The starting design is a 122-residue nanobody, modelled lying across the strands of an AsnC/Lrp ligand binding domain-containing transcription regulator from unclassified Theionarchaea.

The target sequence: MHYELIAQCDPTERQHVIQEIEMSGGIIRDILEDQDKLLLFIEYNEYTQKKVHLLETLNNLVAQLGDAFTFPVPTA

The starting nanobody: QVQLQESGGGLVQPGGSLRLSCSASGSISSFDFLGWYRQALGKQRELVANIFGDGRTAYIDSVKGRFTISRDNAKNMVYLQMNSLKPEDTAVYFCNARPYEGGIFDLDDQYWGQGTQVTVSS

Predicted complex (target, then binder):
């Protein structure tokens, strides 16, 4: 199965965040702008161990960057 | 099951405007992600704009300020107002809907329309 995560980051952190995600096996499919923030659309395949590594990397980015890297939470 | 149908495409001169509509056969209020993708000849399909369930919108840089996505849940409609059109905007535009997944979307469980052609040419 293929899944997509949506993450939000400050444009000044763009290069760092993209590098960490791609090194962890995430695939950035689309980059959109929401006001002054970037939305990163990150694809992963659940059949690999890359899901666990990617989620660990994303959690580390959240801890490292504070408000500069967050997850948007879509609501119905 | 939801079926999506796009309309409003056509031939327009550079600088012109078009409004795309996407009609859903059922309720769209449960979809946390509604989007417009486009696919130009020989290129991969790309997300152009999206609107979340809470109304927040996002755009690719090349259309920001020119395109506006909106939704009308009561009418089960999604719109894309396209202003200041450029030849680079020429593509087939697709409406997309994804069920709620709490911020993670199963790409195998989504709905697509059949597409509408937009051609920007003098």
């Amino acid at each position: 199965m293929h899944y997509e995560l949506i993450a939000q980051c400050d444009p000044t952190e763009r290069q760092h965040v993209i590098q960490e995600i791609e090194m962890s096996g995430g695939i950035i499919r689309d980059i959109l702008e929401d006001q002054d923030k970037l939305l990163l659309f990150i694809e992963y395949n659940e059949y690999t161990q890359k899901k666990v590594h990617l989620l660990e990397t994303l959690n580390n980015l959240v801890a490292q960057l504070g408000d500069a890297f967050t997850f948007p939470v879509p609501t119905a | 099951q939801v079926q999506l149908q796009e309309s409003g495409g056509g031939l327009v001169q550079p600088g012109g405007s078009l409004r795309l509509s996407c009609s859903a056969s059922g309720s769209i209020s449960s979809f946390d992600f509604l989007g417009w993708y486009r696919q130009a000849l020989g290129k991969q399909r790309e997300l152009v704009a999206n609107i979340f369930g809470d109304g927040r919108t996002a755009y690719i840089d090349s259309v920001k300020g020119r395109f506006t996505i909106s939704r009308d849940n009561a009418k089960n409609m999604v719109y894309l107002q396209m202003n200041s059109l450029k030849p680079e905007d020429t593509a087939v535009y697709f409406c997309n809907a994804r069920p709620y997944e709490g911020g993670i979307f199963d790409l195998d469980d989504q709905y697509w329309g059949q597409g509408t052609q937009v051609t920007v040419s003098s």

Every structure and effect described here comes from computational prediction, assessed at the interface, and none is measured. Numbering runs sequentially along each chain and follows no antibody scheme.

The binder's Phe33 in CDR1, Leu47 in the framework, and Phe52 and Ala58 in CDR2 cover a hydrophobic patch formed by target Ile6, Leu32, Leu39 and Phe41. Backbone hydrogen bonds join binder Tyr59 to target Glu33, and the CDR3 residues Phe105 and Leu107 to target Glu4 and His2. Binder Arg56 and Arg98 form salt bridges with target Asp34 and Glu4, respectively. Each round makes replacements in the best binder so far, called the reference.

With arginine in place of both Gly53 and Ala58, alanine in place of Ile104 and glutamate in place of Phe105, would the binder lose grip? Yes, its predicted grip loosens greatly, and no reliable pose emerges. In the reference, Ala58 nestles against target Leu32, Asp34 and Leu39, while Ile104 and Phe105 touch target Leu5 and Ile6. Bringing charges onto these largely nonpolar surfaces is probably costly, though no single replacement can be blamed.

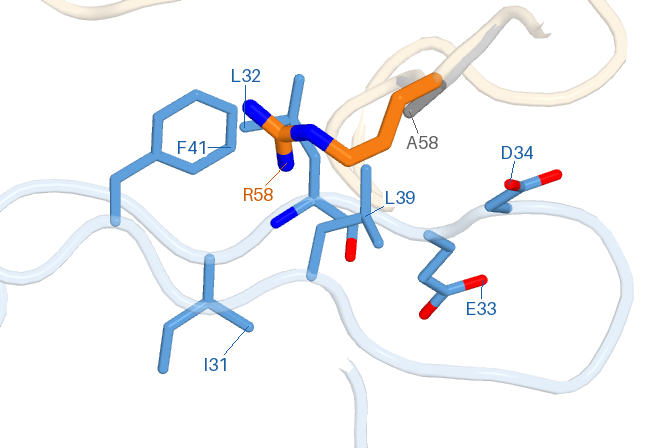
Arginine in place of Ala58 is overlaid on the earlier pose near target Leu32, Asp34 and Leu39, with the old side chain gray, the new one orange and target residues blue. Only one of the repeated predictions is pictured each time, with dashes for its possible hydrogen bonds; the description keeps to bonds found in a majority of the models.

Is binding compromised by valine in place of Asp32, leucine in place of Phe52, phenylalanine in place of Ile104 and isoleucine in place of Leu107? Yes, predicted binding suffers badly, leaving the binder's position uncertain. Phe52 normally covers target Ile6 and Leu39, and Leu107 lies along target His2, Tyr3, Glu4 and Glu43. All the incoming residues are hydrophobic, which suggests that shape matters as well as oiliness.

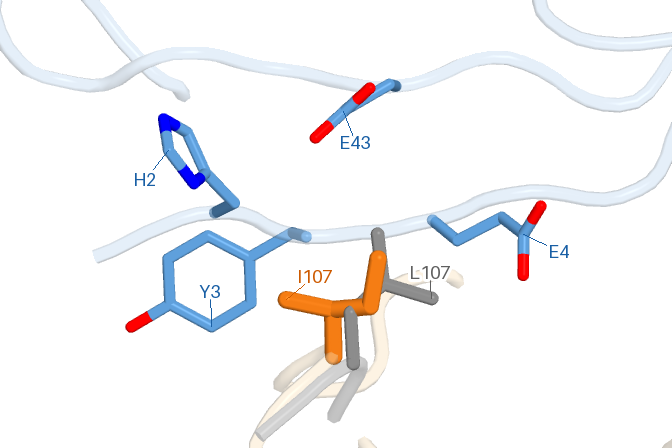
Isoleucine in place of Leu107 is shown with target His2, Tyr3, Glu4 and Glu43.

Is complex formation favoured or disfavoured by valine in place of Phe33, glycine in place of Asn50, tyrosine in place of Arg98 and serine in place of Asp106? Strongly disfavoured, in a prediction that yields no dependable arrangement. Valine is shorter than the ring that reaches target Ile6 and Phe41, and tyrosine cannot reproduce the salt bridge to target Glu4. Either loss could contribute.

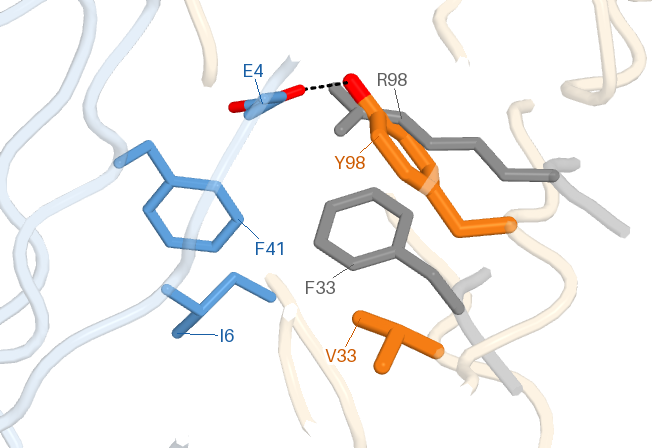
Tyrosine in place of Arg98 and valine in place of Phe33 appear with target Glu4, Ile6 and Phe41.

If a variant with glycine in place of Tyr59 were made, would it lose grip? Yes, its grip is expected to loosen. The backbone hydrogen bond to target Glu33 survives, but binder Lys64 stops resting against that residue and loses its hydrogen bond to the backbone of target Gln35. Glycine's flexibility may unsettle this stretch of the binder.

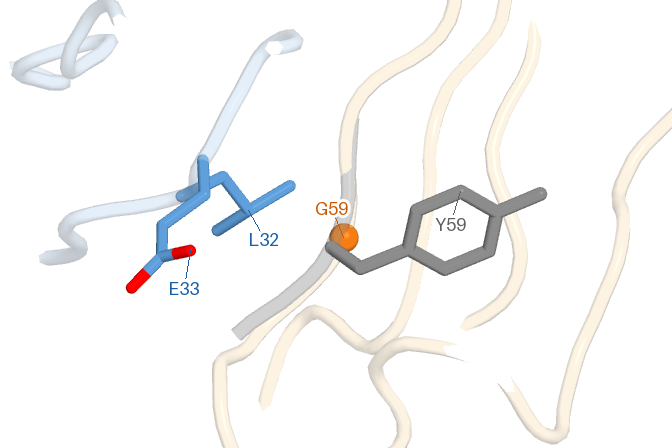
Glycine in place of Tyr59 is shown beside target Leu32 and Glu33.

Do leucine in place of Phe33 and isoleucine in place of Arg98 compromise binding? Yes, modelled binding is severely compromised, and the binder cannot be placed with confidence. The pair removes an aromatic ring from target Ile6 and Phe41 and a positive charge from beside target Glu4. Aliphatic side chains apparently fail to fill at least one of those roles.

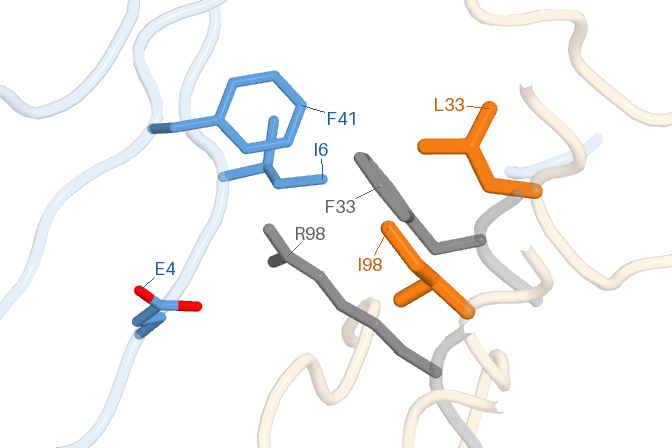
Leucine in place of Phe33 and isoleucine in place of Arg98 appear with target Glu4, Ile6 and Phe41.

Is the complex favoured or disfavoured by leucine in place of Phe52 and tyrosine in place of Leu107? Heavily disfavoured, according to the prediction, which gives no trustworthy pose. Leucine may cover target Ile6 and Leu39 less fully, or the rigid tyrosine ring may fit poorly beside target His2 and Tyr3.

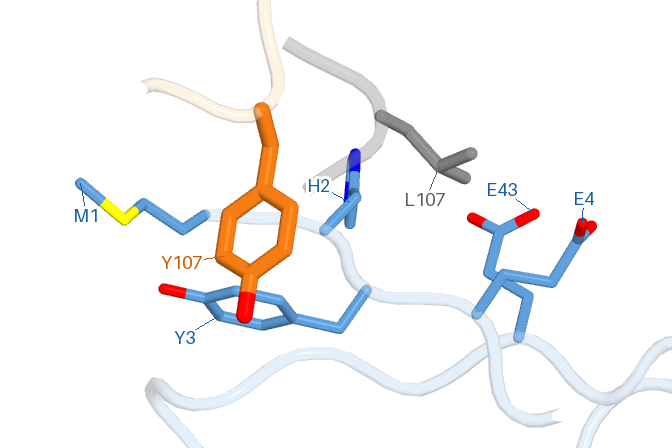
Tyrosine in place of Leu107 is overlaid on the earlier pose near target His2, Tyr3, Glu4 and Glu43.

Would proline in place of Phe52 and arginine in place of Ala58 cost the binder its grip? Yes, the computed grip is far looser, with no settled docking. Both original residues touch target Leu39. Proline removes the aromatic surface and constrains the backbone, while arginine probably crowds the space that alanine occupies.

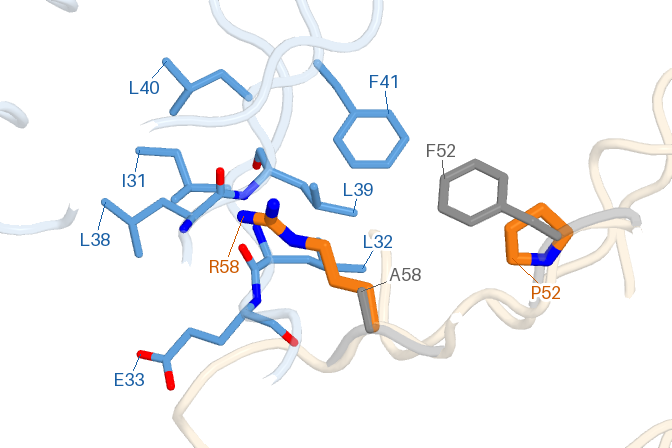
Arginine in place of Ala58 and proline in place of Phe52 are overlaid on the earlier pose near target Leu32, Leu39 and Phe41.

Does binding suffer with isoleucine in place of Phe33, methionine in place of Phe52, serine in place of Asp54 and leucine in place of Phe105? Yes, it is predicted to suffer greatly, and the new contacts cannot be established. Asp54 has no consistent partner, but each phenylalanine touches target Ile6 in the reference, so losing the rings is the likelier cause.

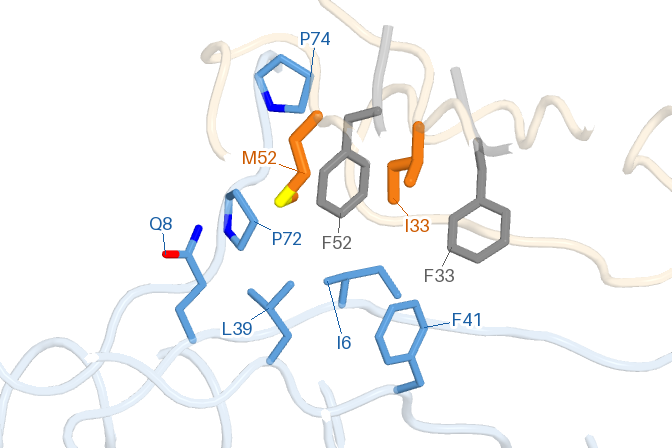
Methionine in place of Phe52 and isoleucine in place of Phe33 appear with target Ile6, Leu39 and Phe41.

Is association favoured or disfavoured by lysine in place of Ser30, tryptophan in place of Asn50, asparagine in place of Arg98 and leucine in place of Ile104? Sharply disfavoured in the model, with no credible pose, so the starting design remains the reference. Asn50 only grazes target Leu32, Leu39 and Phe41, but that need not leave room for tryptophan. The charge paired with target Glu4 also disappears again.

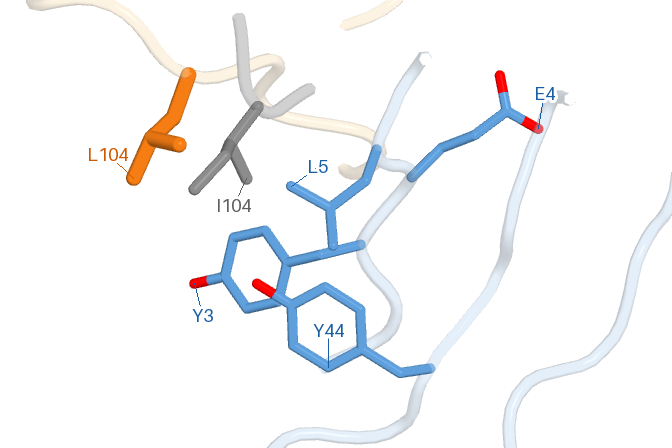
Leucine in place of Ile104 is overlaid on the earlier pose near target Tyr3, Leu5 and Tyr44.

If a variant with arginine in place of Leu107 were made, would it lose grip? No, its predicted grip tightens, and it becomes the reference. Arginine keeps the backbone bond to target His2 and all of leucine's packing partners, then adds salt bridges to target Glu4 and Glu43. Its long stem and positive tip seem to suit this acidic spot despite the nearby target Arg29.

Elsewhere, binder Tyr100 gains a hydrogen bond to target Glu4 and contact with target Ile6, and binder Phe52 reaches target Thr75. Binder Phe33 and Phe105 let go of target Ile6, and binder Ala58 of target Leu39.

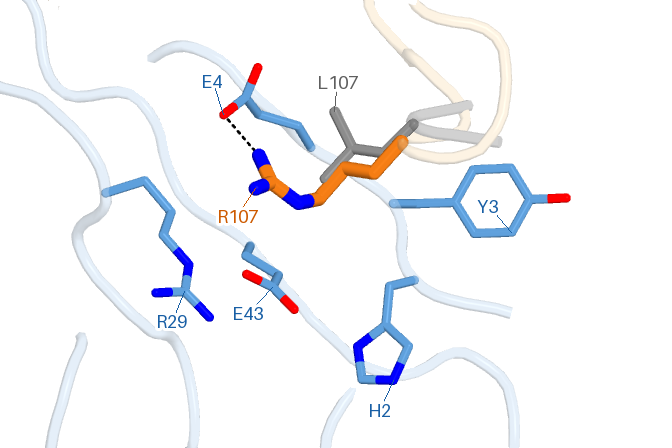
Arginine in place of Leu107 is shown with target His2, Glu4, Arg29 and Glu43.

Do asparagine in place of Asp32 and glycine in place of Asn50 compromise binding? They don't; they strengthen it in the prediction, and both carry forward. Asn32 gives up a hydrogen bond to target Thr75 but lies against both Thr75 and Ala76, while Gly50 largely withdraws from target Leu32. Binder Tyr37 gains a hydrogen bond to target Asp30, and binder Arg56 trades one to target Pro74 for one to target Gln8. The benefit may come from this resettling, and neither replacement can claim it alone.

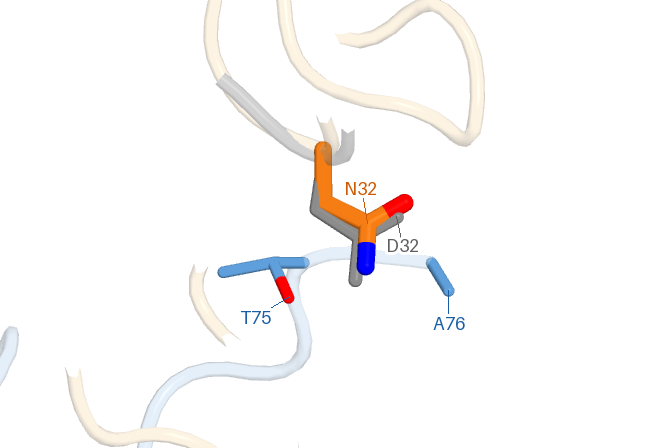
Asparagine in place of Asp32 is shown beside target Thr75 and Ala76.

Is complex formation favoured or disfavoured by tryptophan in place of Phe33 and threonine in place of Asp54? Strongly disfavoured, with the predicted placement left in doubt. Tryptophan may be too bulky where Phe33 meets target Phe41. Asp54 now makes a backbone hydrogen bond with target Thr75, which a branched threonine could disturb.

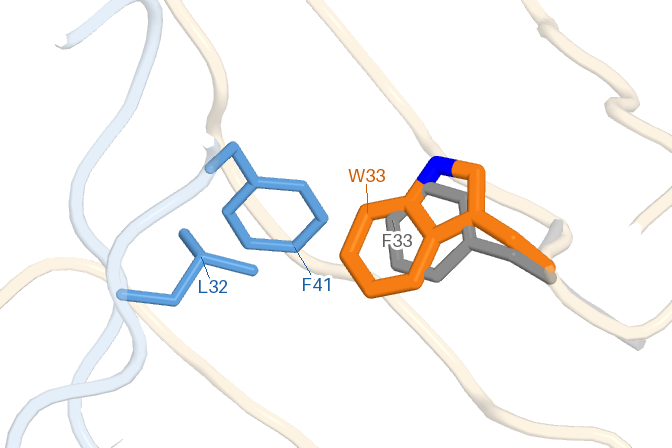
Tryptophan in place of Phe33 is overlaid on the earlier pose near target Leu32 and Phe41.

Would the binder lose grip with aspartate in place of Asn32, leucine in place of Phe52, phenylalanine in place of Tyr100 and tyrosine in place of Arg107? Yes, its modelled grip loosens greatly. Tyr107 keeps the backbone bond to target His2 but forfeits the salt bridges to target Glu4 and Glu43, and Phe100 cannot hydrogen-bond to that Glu4. Leu52 leaves target Leu39 and merely brushes target Ile6 and Thr75. Asp32 regains its hydrogen bond to target Thr75, apparently too little to compensate.

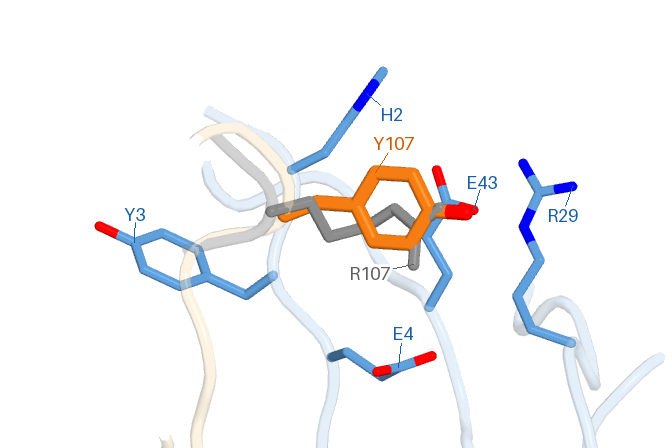
Tyrosine in place of Arg107 is shown with target His2, Glu4, Arg29 and Glu43.

Is binding compromised by aspartate in place of Asn32, leucine in place of both Phe33 and Phe52, and tyrosine in place of Arg107? Yes, predicted binding is much weaker. Leu33 still reaches target Phe41, and Tyr107 now hydrogen-bonds to target Glu4, but the salt bridges from position 107 are gone and Leu52 only skims the hydrophobic patch. Binder Tyr100 is retained this time, so suspicion falls on the replacements shared with the previous round.

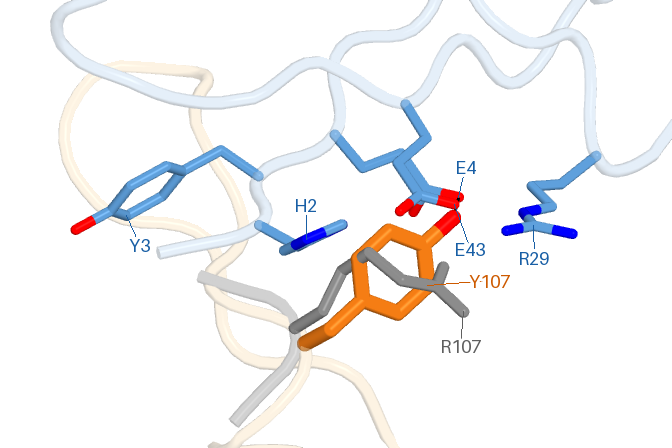
Tyrosine in place of Arg107 appears beside target His2, Tyr3, Glu4 and Glu43.

Is the complex favoured or disfavoured by tyrosine in place of Thr57, leucine in place of Ala58, tryptophan in place of Gly103 and methionine in place of Asp106? Greatly disfavoured in the computation, which finds no convincing pose. Every replacement adds bulk. Crowding where Ala58 meets target Leu32 and Asp34 would fit the earlier arginine results, although that position is never changed alone.

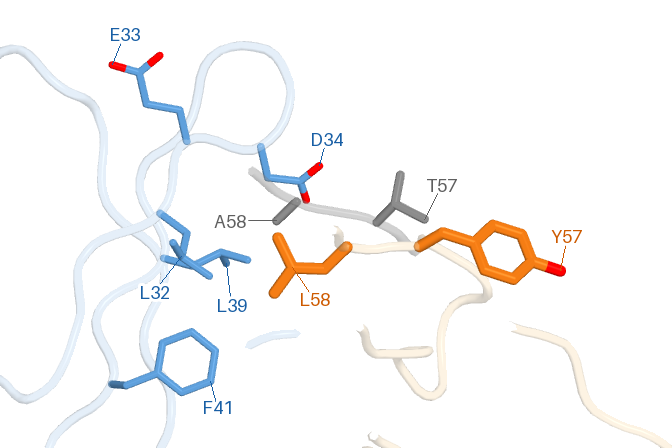
Leucine in place of Ala58 and tyrosine in place of Thr57 appear with target Leu32, Asp34 and Leu39.

With serine in place of Tyr59, asparagine in place of Gly103, tyrosine in place of Ile104 and histidine in place of Asp106, would the binder lose grip? No, its grip is expected to tighten, and all four enter the reference. Where glycine hardly reaches the target, Asn103 hydrogen-bonds to the backbone of target Ile6 and Val73 and rests against target Ile6 and Pro72. Tyr104 and His106 maintain contact with target Tyr3, His106 adds target Met1, and the backbone of binder Gly102 bonds to target Thr75. Ser59 preserves the backbone link to target Glu33. The new CDR3 contacts plausibly explain the gain, but the individual effects are not separated.

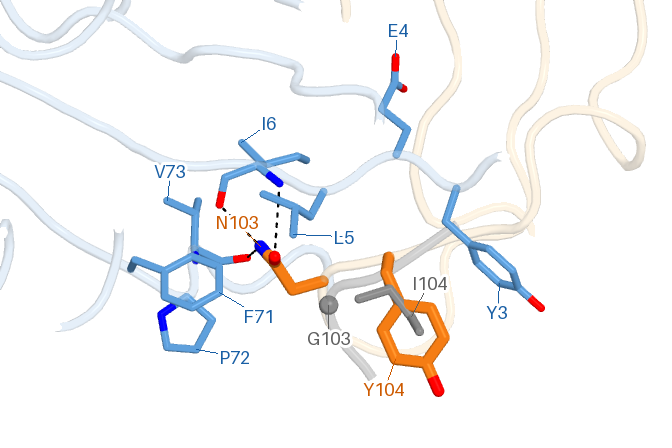
Asparagine in place of Gly103 and tyrosine in place of Ile104 appear with target Tyr3, Ile6, Pro72 and Val73.

Does phenylalanine in place of Tyr100 compromise binding? No, predicted binding stays about the same, and the reference keeps tyrosine. The hydrogen bond to target Glu4 goes, but the ring stays against target Ile6 and Thr75 and also meets target Phe41. The hydroxyl seems dispensable, or the added packing offsets its loss.

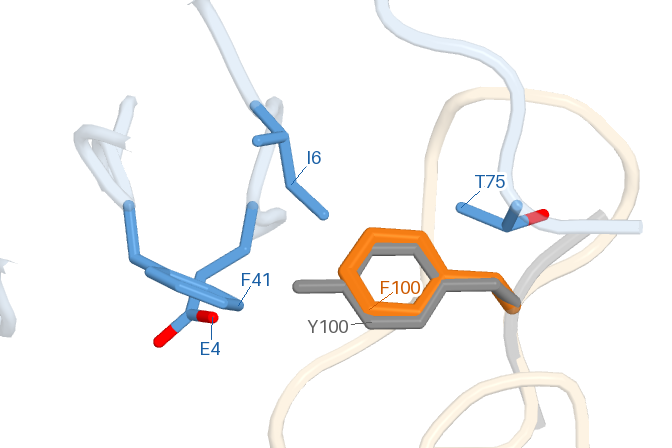
Phenylalanine in place of Tyr100 is shown with target Glu4, Ile6, Phe41 and Thr75.

The best design overall carries Asn32, Gly50, Ser59, Asn103, Tyr104, His106 and Arg107. It is predicted to bind far better than the starting design, through a confidently modelled interface.

Its sequence: QVQLQESGGGLVQPGGSLRLSCSASGSISSFNFLGWYRQALGKQRELVAGIFGDGRTASIDSVKGRFTISRDNAKNMVYLQMNSLKPEDTAVYFCNARPYEGNYFHRDDQYWGQGTQVTVSS

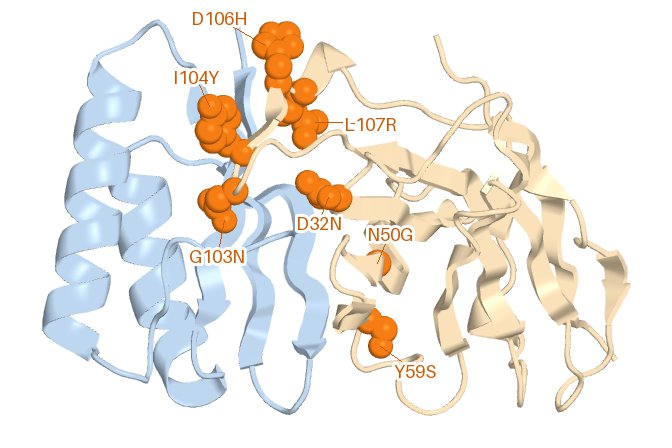
The final complex shows the target in pale blue and the binder in pale orange, with side chains that differ from the start as orange spheres.

Against this target, the predictions favour aromatic cover for the hydrophobic patch and positive charge for the surrounding acidic residues. The clearest single gain is arginine at binder position 107, facing target Glu4 and Glu43. Binder Arg98 pairs with target Glu4 and Asp30, and binder Arg56 with target Asp34. Phenylalanine appears preferred at binder positions 33 and 52, while either tyrosine or phenylalanine serves at 100.

The favoured design also keeps backbone hydrogen bonds from binder positions 59, 105 and 107 to the target's strands. It uses asparagine at 103 to reach target backbone, asparagine at 32 against the target's last residues, and rings at 104 and 106 against target Tyr3.

The predictions argue against glycine at binder position 59. On the less direct evidence of combined replacements, they also discourage bulk at 58, exchanging the phenylalanines at 33, 52 or 105, and removing the positive charge at 98 or 107.